# A nanobody against a PqqD family protein

A tyrosine on a strand is the only aromatic residue in this site on a PqqD family protein from Thermaceae. The binder is a nanobody (VHH), altered in rounds, with each set of swaps made on the best design so far. All structures and binding outcomes here are computed predictions, and experiments might show something different.

Target sequence: MYRAAKGLIETDLGEEMVLLNPLNSQMYSLNRTGRIVWQNLADPRRAEQELTRSYGLAPGQAEADIQRVLEQLLSRNLIEDV

Starting nanobody: QVQLQQSGGGLVQAGGSLRLSCAASGRTESIRLVGWFRQAPGKEREFVGGISWSSGRTTYADSVRGRFTISRDDAKATVYLQMNSLKPEDTAVYYCATALSSGYKDGFGGNVIWGQGTQVTVSS

Predicted starting complex, target first:
């Protein structure tokens, strides 16, 4: 599964959050969708439940969206496949 | 686009106060959050505090909690950092940064925009 990369500074602002790599000052913002995925890296089924409830989605509709967000986080080295 | 103009700052004695401003211009309706960061010479940039535009919720680093307060003026699209009980270790260049809104499916907010930086020097 996935976990946050080591050394990131995480700042949760309630509906969005900011990730800062202090070594290179790279900063990424996660919107509401990204925050929900981030907070449930250990169990993506909880991310699906939260997105479905938050956006009124049909069952199964969020799965592809979650996968897309995970791929973006991986490509930026913000998460690790464990 | 959005631009951030910082003001305030300067030299102050330990125990004193300063208020920094971060004024946004351009497409300010897209602002989702504003964060304050600081960087002392030879050190990594660190988070100071932030405010969510939608909820007004604020969060602070432990090192400044109880001494610094973030507020905003929606009409002026401006965020303030009120710094009280300043210490020499608060000496740094202070930056505001903002993330803009994006669609549901991106997972990421918009590009991160940084202000130009404001020097704060706290003398003992």
């Amino acid at each position: 599964m996935y976990r946050a990369a080591k050394g990131l500074i995480e700042t949760d602002l309630g509906e969005e959050m900011v990730l800062l790599n202090p070594l290179n000052s790279q900063m990424y913002s996660l919107n509401r969708t990204g925050r929900i995925v981030w907070q449930n890296l250990a169990d993506p089924r909880r991310a699906e439940q939260e997105l479905t409830r938050s956006y009124g989605l049909a069952p199964g509709q969020a799965e592809a969206d979650i996968q897309r967000v995970l791929e973006q986080l991986l490509s930026r080295n913000l998460i690790e496949d464990v | 686009q959005v631009q951030l103009q910082q003001s305030g700052g300067g030299l102050v004695q330990a125990g004193g106060s300063l208020r920094l401003s971060c004024a946004a211009s351009g497409r300010t309706e897209s602002i989702r959050l504003v964060g304050w960061f600081r960087q002392a010479p030879g050190k990594e940039r660190e988070f100071v505090g932030g405010i969510s535009w939608s909820s007004g919720r604020t969060t602070y680093a432990d090192s400044v909690r109880g001494r610094f307060t973030i507020s905003r003026d929606d009409a002026k699209a401006t965020v303030y950092l009120q710094m009280n009980s300043l210490k020499p270790e608060d000496t740094a260049v202070y930056y505001c940064a903002t993330a803009l809104s994006s669609g549901y499916k991106d997972g990421f907010g918009g590009n991160v925009i940084w202000g130009q930086g404001t020097q704060v020097t706290v003398s003992s």

Numbering runs sequentially along each chain, without an antibody scheme. Swaps are always in the binder, and target residues are marked as such.

## CDR2, CDR3 and the target's strand

In round 1, let's talk about Ser55 to Gln in CDR2 and Asp106 to Ser in CDR3. Together they leave predicted binding about the same, so the starting design stays. Neither version settles into a reliable pose on the target, leaving no contacts to compare.

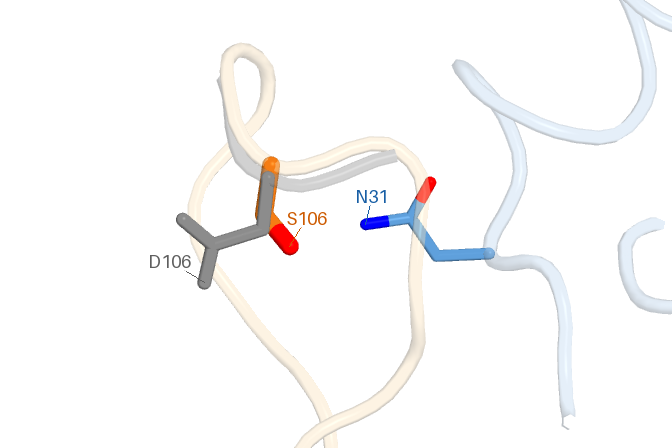
Asp106 to Ser near target Asn31, with the old side chain gray, the new one orange and the target's residues blue. These views use one predicted model apiece and draw its polar contacts as dashes; the text follows the consensus of the predictions, so the two can differ.

Carrying Ser102 to Ala and Gly109 to Asn, the round 2 binder improves in predicted binding, and both CDR3 swaps are kept. A defined pose appears, in which Asn109 pairs backbone to backbone with target Ser29, also hydrogen-bonds to it, and rests against target Ser29 and Asn31. Ala102 makes no lasting contact. Asparagine's small amide plausibly suits this polar stretch, though neither swap is tested alone.

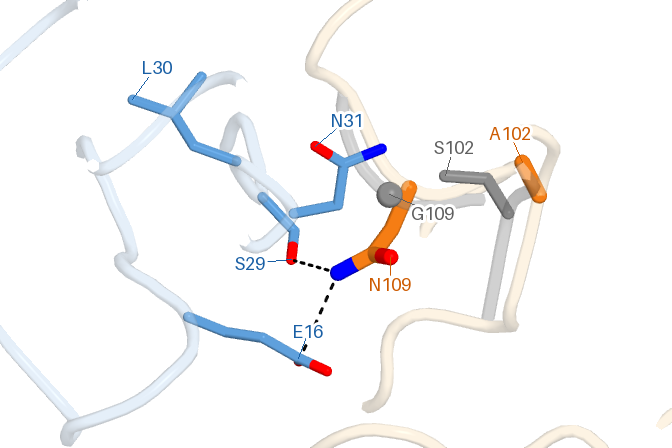
Gly109 to Asn and Ser102 to Ala, with target Glu16, Ser29, Leu30 and Asn31.

Round 3, Arg57 to Ser with Asn109 to Ser, is worth a look because it impairs predicted binding. Before the swaps, Arg57 in CDR2 lies against target Leu13 while Asn109 holds target Ser29. Afterwards the binder cannot be placed reliably. Serine may be too short for one or both jobs, and the pair is dropped.

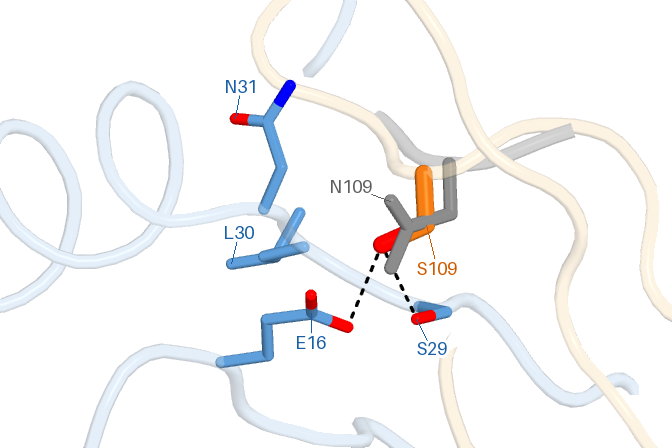
Asn109 to Ser, with target Glu16, Ser29, Leu30 and Asn31.

With Tyr104 to Glu and Val112 to Ile in round 4, predicted affinity rises, and both CDR3 swaps carry forward. Tyr104 contacts target Thr33, Tyr55 and Asp65, whereas Glu104 only grazes target Asn31, and Gly103 loses its backbone hydrogen bond to that residue. In exchange, the binder's Asp106 gains a salt bridge to target Arg68 and contact with target Gln72, which may outweigh the losses. Ile112 sits on target Met27, as valine does.

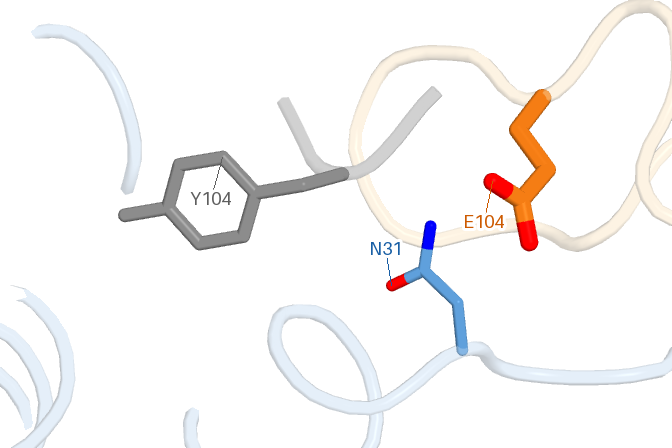
Tyr104 to Glu near target Asn31, with the old binder laid onto the new pose.

## CDR3 between strand and helix

For round 5, let's talk about Phe108 to Tyr and Asn109 to Ser. They hurt predicted binding badly and are discarded. Phe108 occupies a largely hydrophobic patch formed by target Tyr28, Leu30, Gln72, Leu73, Arg76 and Leu78. The variant has no dependable pose. An added hydroxyl could be hard to bury there, but the loss of Asn109 could equally be responsible.

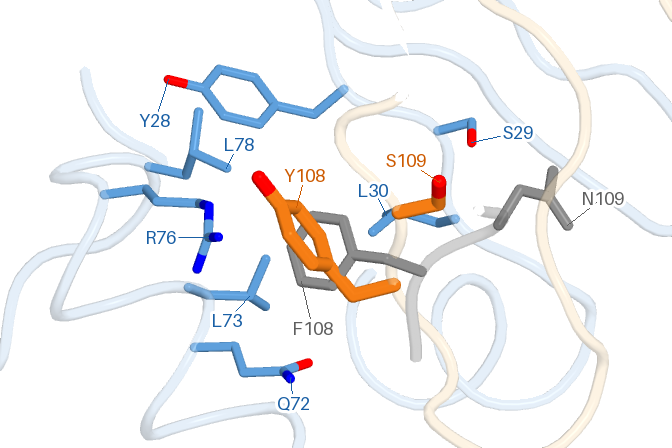
Phe108 to Tyr and Asn109 to Ser, with target Tyr28, Ser29, Leu30, Leu73 and Arg76.

Carrying Phe108 to Ile and Asn109 to Gln, the round 6 binder is predicted to bind less well than the best design so far. Its pose is uncertain, and the pair is set aside. Isoleucine is smaller than the ring it replaces, and glutamine extends the amide that meets target Ser29 by a carbon. This round cannot separate their effects.

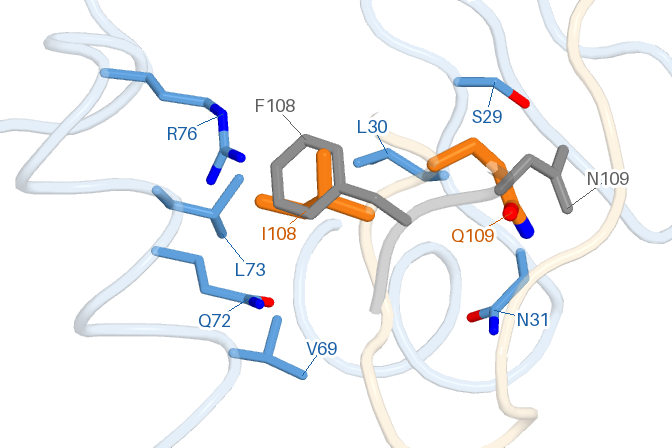
Phe108 to Ile and Asn109 to Gln, with target Ser29, Leu30, Asn31, Gln72 and Leu73.

Round 7, Ala99 to Val with Phe108 to Ile, deserves a look because it improves predicted binding. Both are kept. Ala99 only brushes target Ser29, while Val99 packs against target Val18, Met27, Tyr28 and Ser29. Ile108 covers less than phenylalanine but retains target Tyr28, Leu30 and Gln72. The pose shifts, bringing Arg32 onto target Leu13, Leu33 onto target Thr11 and Phe37 onto target Ser25. Since round 6 also has Ile108, the difference lies in adding Val99, keeping Asn109, or both.

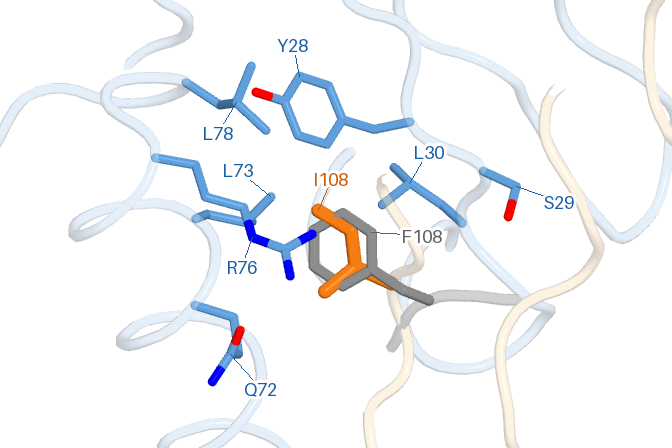
Phe108 to Ile, with target Tyr28, Leu30, Gln72, Leu73, Arg76 and Leu78.

With Ser101 to Ala and Asn109 to His in round 8, modelled affinity falls sharply, and neither is kept. Ala101, like serine, makes only glancing contact, and His109 preserves the backbone pairing with target Ser29. The framework's Phe37 loses target Met27, while Glu104 gains a backbone hydrogen bond to target Asn31. These small changes do not explain so large a drop.

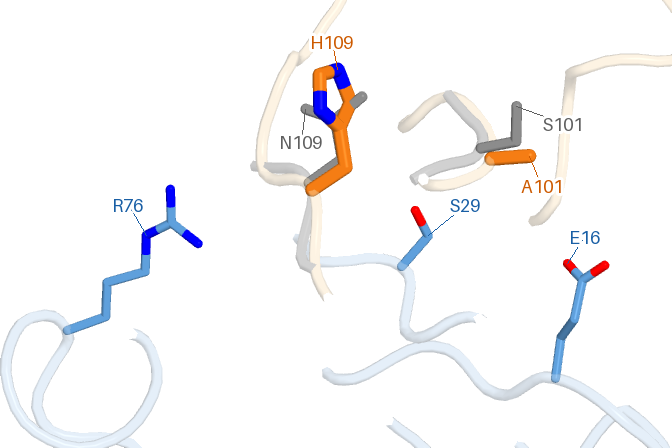
Asn109 to His and Ser101 to Ala, with target Glu16, Ser29 and Arg76.

In round 9, let's talk about Gly107 to Pro, Asn109 to Ser and Gly110 to Asp. The set hurts predicted binding and is dropped. Pro107 adds contact with target Val69, Asp110 meets target Tyr28 and forms a salt bridge with target Arg76, and Ser109 keeps the backbone pairing. However, Leu100 and Ala102 lose their backbone hydrogen bonds to target Ser29, which may cost more than the new contacts supply.

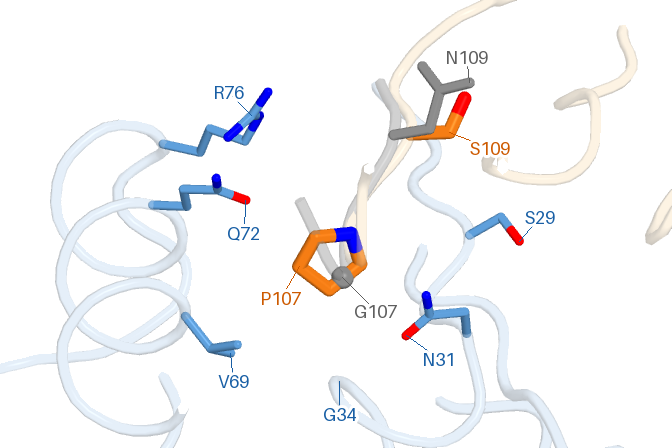
Gly107 to Pro and Asn109 to Ser, with target Ser29, Asn31, Val69 and Gln72.

## CDR1, CDR3 and the face of the strands

Carrying Arg32 to Gln, Gly103 to Arg and Asn109 to Ser, the round 10 binder is severely impaired in predicted binding and goes no further. In CDR1, Gln32 still touches target Glu16 but gives up arginine's salt bridge to it, along with the contact on target Leu13. Positions 103 and 109 keep their backbone hydrogen bonds. The lost charge pair is a plausible contributor, though Asn109 is also gone and nearby packing rearranges.

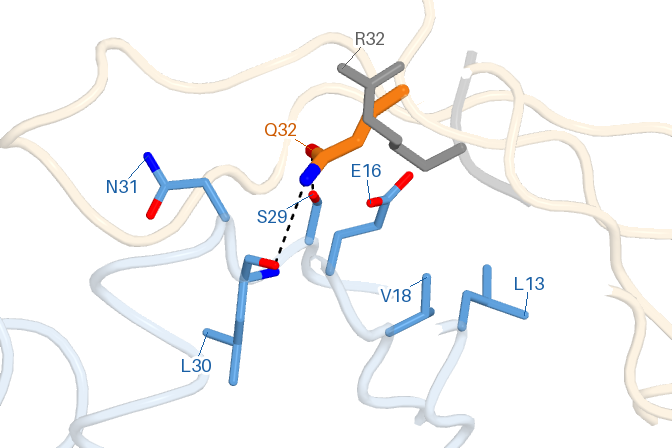
Arg32 to Gln, with target Leu13, Glu16 and Val18.

Round 11, Thr98 to Arg with Lys105 to Asn, is worth a look because it greatly weakens predicted binding. In the best design so far, Thr98 skims target Met27 and Lys105 makes a backbone hydrogen bond to target Arg68. The variant has no trustworthy pose and is rejected. A long, charged arginine may fit poorly beside the methionine, but that is a guess.

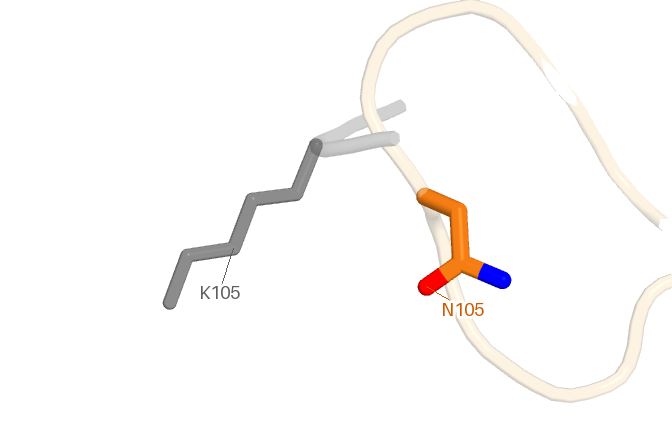
Lys105 to Asn, with no target residue close enough to be drawn.

With Val99 to Tyr and Ile112 to Thr in round 12, computed affinity falls steeply, so both are dropped. Val99 and Ile112 each press on target Met27 and its neighbors, and without them no clear pose emerges. Tyrosine may be too bulky for valine's space, while threonine offers the methionine less hydrophobic surface.

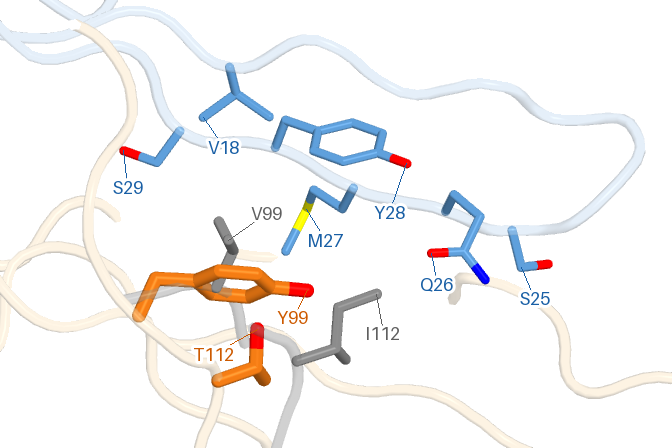
Val99 to Tyr and Ile112 to Thr, with target Val18, Gln26, Met27 and Tyr28.

For round 13, let's talk about Leu33 to Pro, Asn109 to His and Ile112 to Pro. They do heavy damage to predicted binding and are not kept. Pro33 loses leucine's hold on target Thr11 and Val18, and Pro112 scarcely reaches target Met27. His109 keeps the backbone pairing, but the salt bridge from Arg32 to target Glu16 disappears. The prolines probably remove useful packing and may also distort their loops.

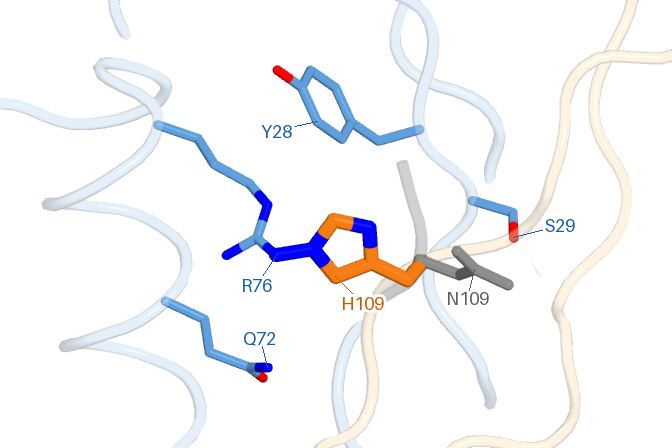
Asn109 to His, with target Tyr28, Ser29, Gln72 and Arg76.

Carrying Leu33 to Tyr and Gly107 to Pro, the round 14 binder gains in predicted binding and becomes the best design so far. Tyr33 keeps target Thr11 and Val18 and extends to target Met27. Pro107 retains the backbone pairing with target Asn31 and adds packing on target Thr33 and Val69, while Ile108 picks up target Leu73. Wider hydrophobic coverage and a stiffer CDR3 could both contribute.

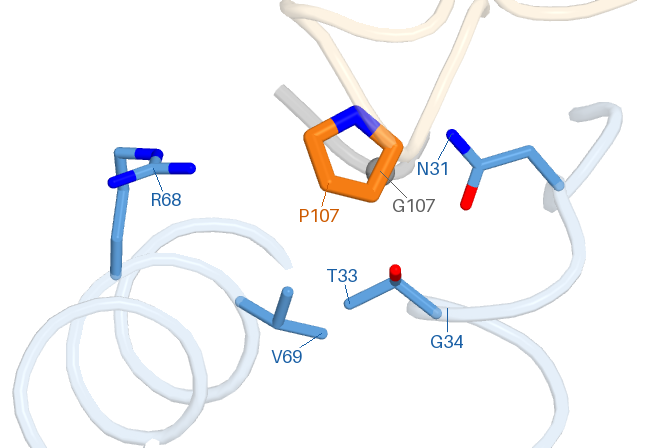
Gly107 to Pro, with target Asn31, Thr33, Gly34, Arg68 and Val69.

## The CDR2 edge and the helix side

Round 15, Ser52 to Ala alone, merits a look because it improves predicted binding. The swap is kept. Either residue at this CDR2 position only grazes target Thr11 and Leu13, so the contacts do not explain the gain. Removing a hydroxyl near the leucine might make this edge easier to bury.

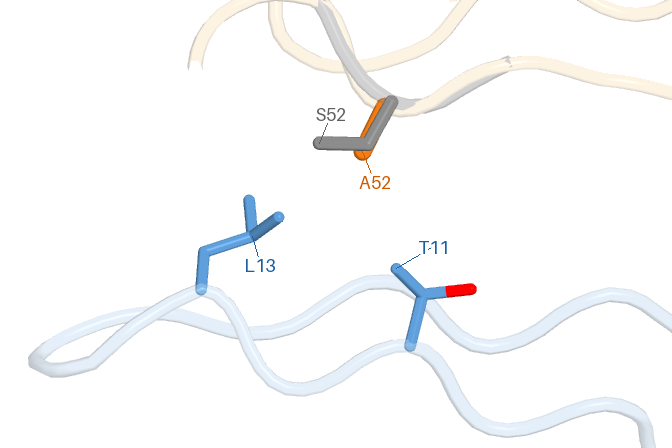
Ser52 to Ala, with target Thr11 and Leu13.

With Arg32 to Leu, Ile108 to Ala and Gly110 to Leu in round 16, expected affinity falls a long way, and the set is discarded. Leu32 adds contact with target Val18 but cannot form the salt bridge to target Glu16. Ala108 makes a backbone hydrogen bond to target Arg76 but gives up packing on target Tyr28, Leu30 and Leu73. Leu110 reaches target Tyr28, apparently without making up for these losses.

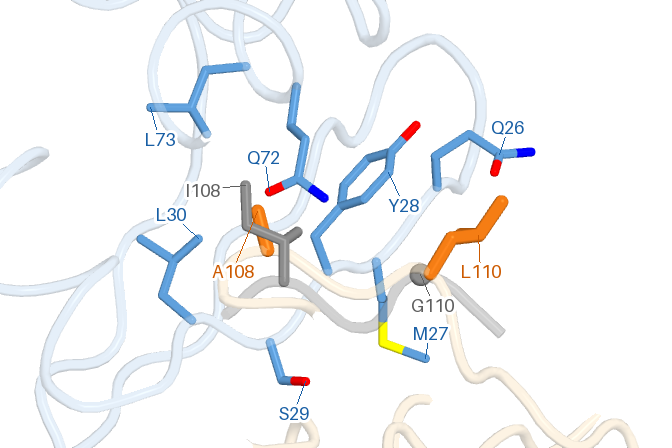
Ile108 to Ala and Gly110 to Leu, with target Met27, Tyr28, Leu30 and Leu73.

In round 17, let's talk about Lys105 to Arg. It makes about no difference to predicted binding, so lysine stays. At this stage Lys105 has no persistent contact, and arginine only brushes target Arg68. An exchange of similar side chains at the rim would be expected to matter little.

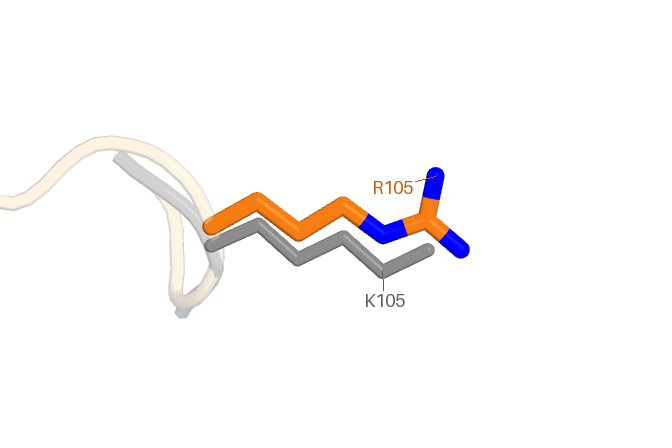
Lys105 to Arg, with no target residue near enough to be drawn.

Carrying Ser101 to Pro, Gly103 to Arg and Gly110 to Asp, the round 18 binder is improved in predicted binding, and all three are kept. Where glycine hardly meets the target, Asp110 lies against target Tyr28 and forms a salt bridge with target Arg76. Positions 101 and 103 keep their previous contacts. Elsewhere, Pro107 trades target Thr33 for target Gln72, and Ile108 gains target Arg76. The new charge pair is a likely contributor, though it is not isolated. Pro107 and Asp110 now both belong to improved designs, which casts suspicion on Ser109 in round 9.

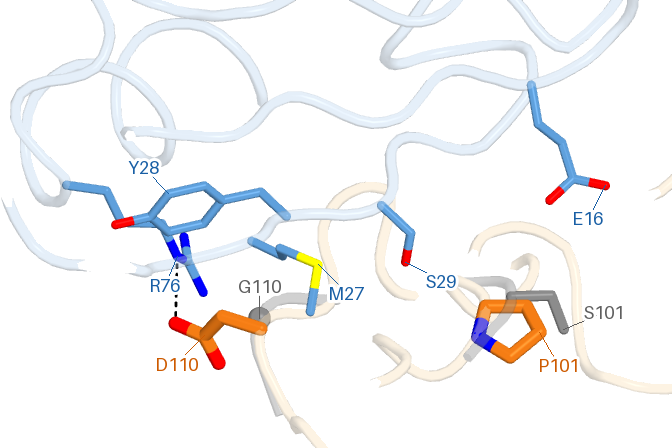
Gly110 to Asp and Ser101 to Pro, with target Glu16, Met27, Tyr28, Ser29 and Arg76.

## The whole interface

The round 18 design is the best overall, with a confidently modelled interface and far better predicted binding than the start.

Final nanobody: QVQLQQSGGGLVQAGGSLRLSCAASGRTESIRYVGWFRQAPGKEREFVGGIAWSSGRTTYADSVRGRFTISRDDAKATVYLQMNSLKPEDTAVYYCATVLPAREKDPINDNIIWGQGTQVTVSS

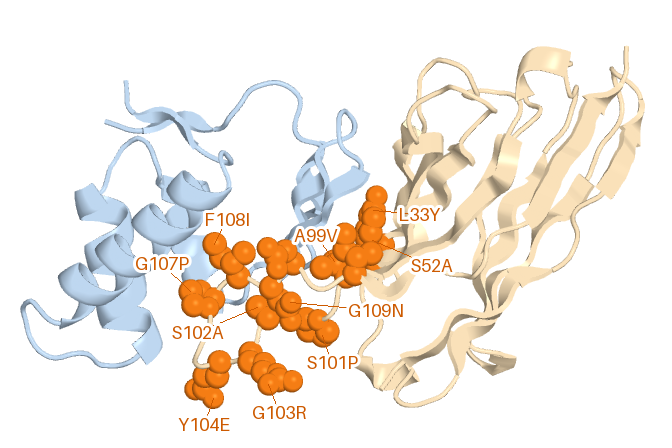
The whole final complex, with the target pale blue, the binder pale orange and side chains that differ from the start as orange spheres.

The predictions favor a CDR3 whose backbone hydrogen-bonds to target Ser29 and Asn31, with Pro107 and Asn109 pairing backbone to backbone. Every variant that replaces Asn109 with serine, glutamine or histidine fares worse, although each also carries other swaps.

Around that anchor, they favor well-fitted hydrophobic side chains. Tyr33, Val99, Ile112 and the framework's Phe37 gather around target Met27, while Phe47 covers target Ile9, Leu20 and Pro22. Ile108 spans from target Tyr28 and Leu30 to the helix at target Leu73. Complementary charges flank this core, with Arg32 facing target Glu16 and Asp110 facing target Arg76. Alanine at binder position 52 is the only gain shown by a lone swap.

The changes to avoid, all inferred from combined swaps, are replacing Asn109, removing the positive charge at binder position 32, shrinking 108 to alanine, putting bulky residues at 98 or 99, and trading the packing side chains for proline at 33 or for proline or threonine at 112.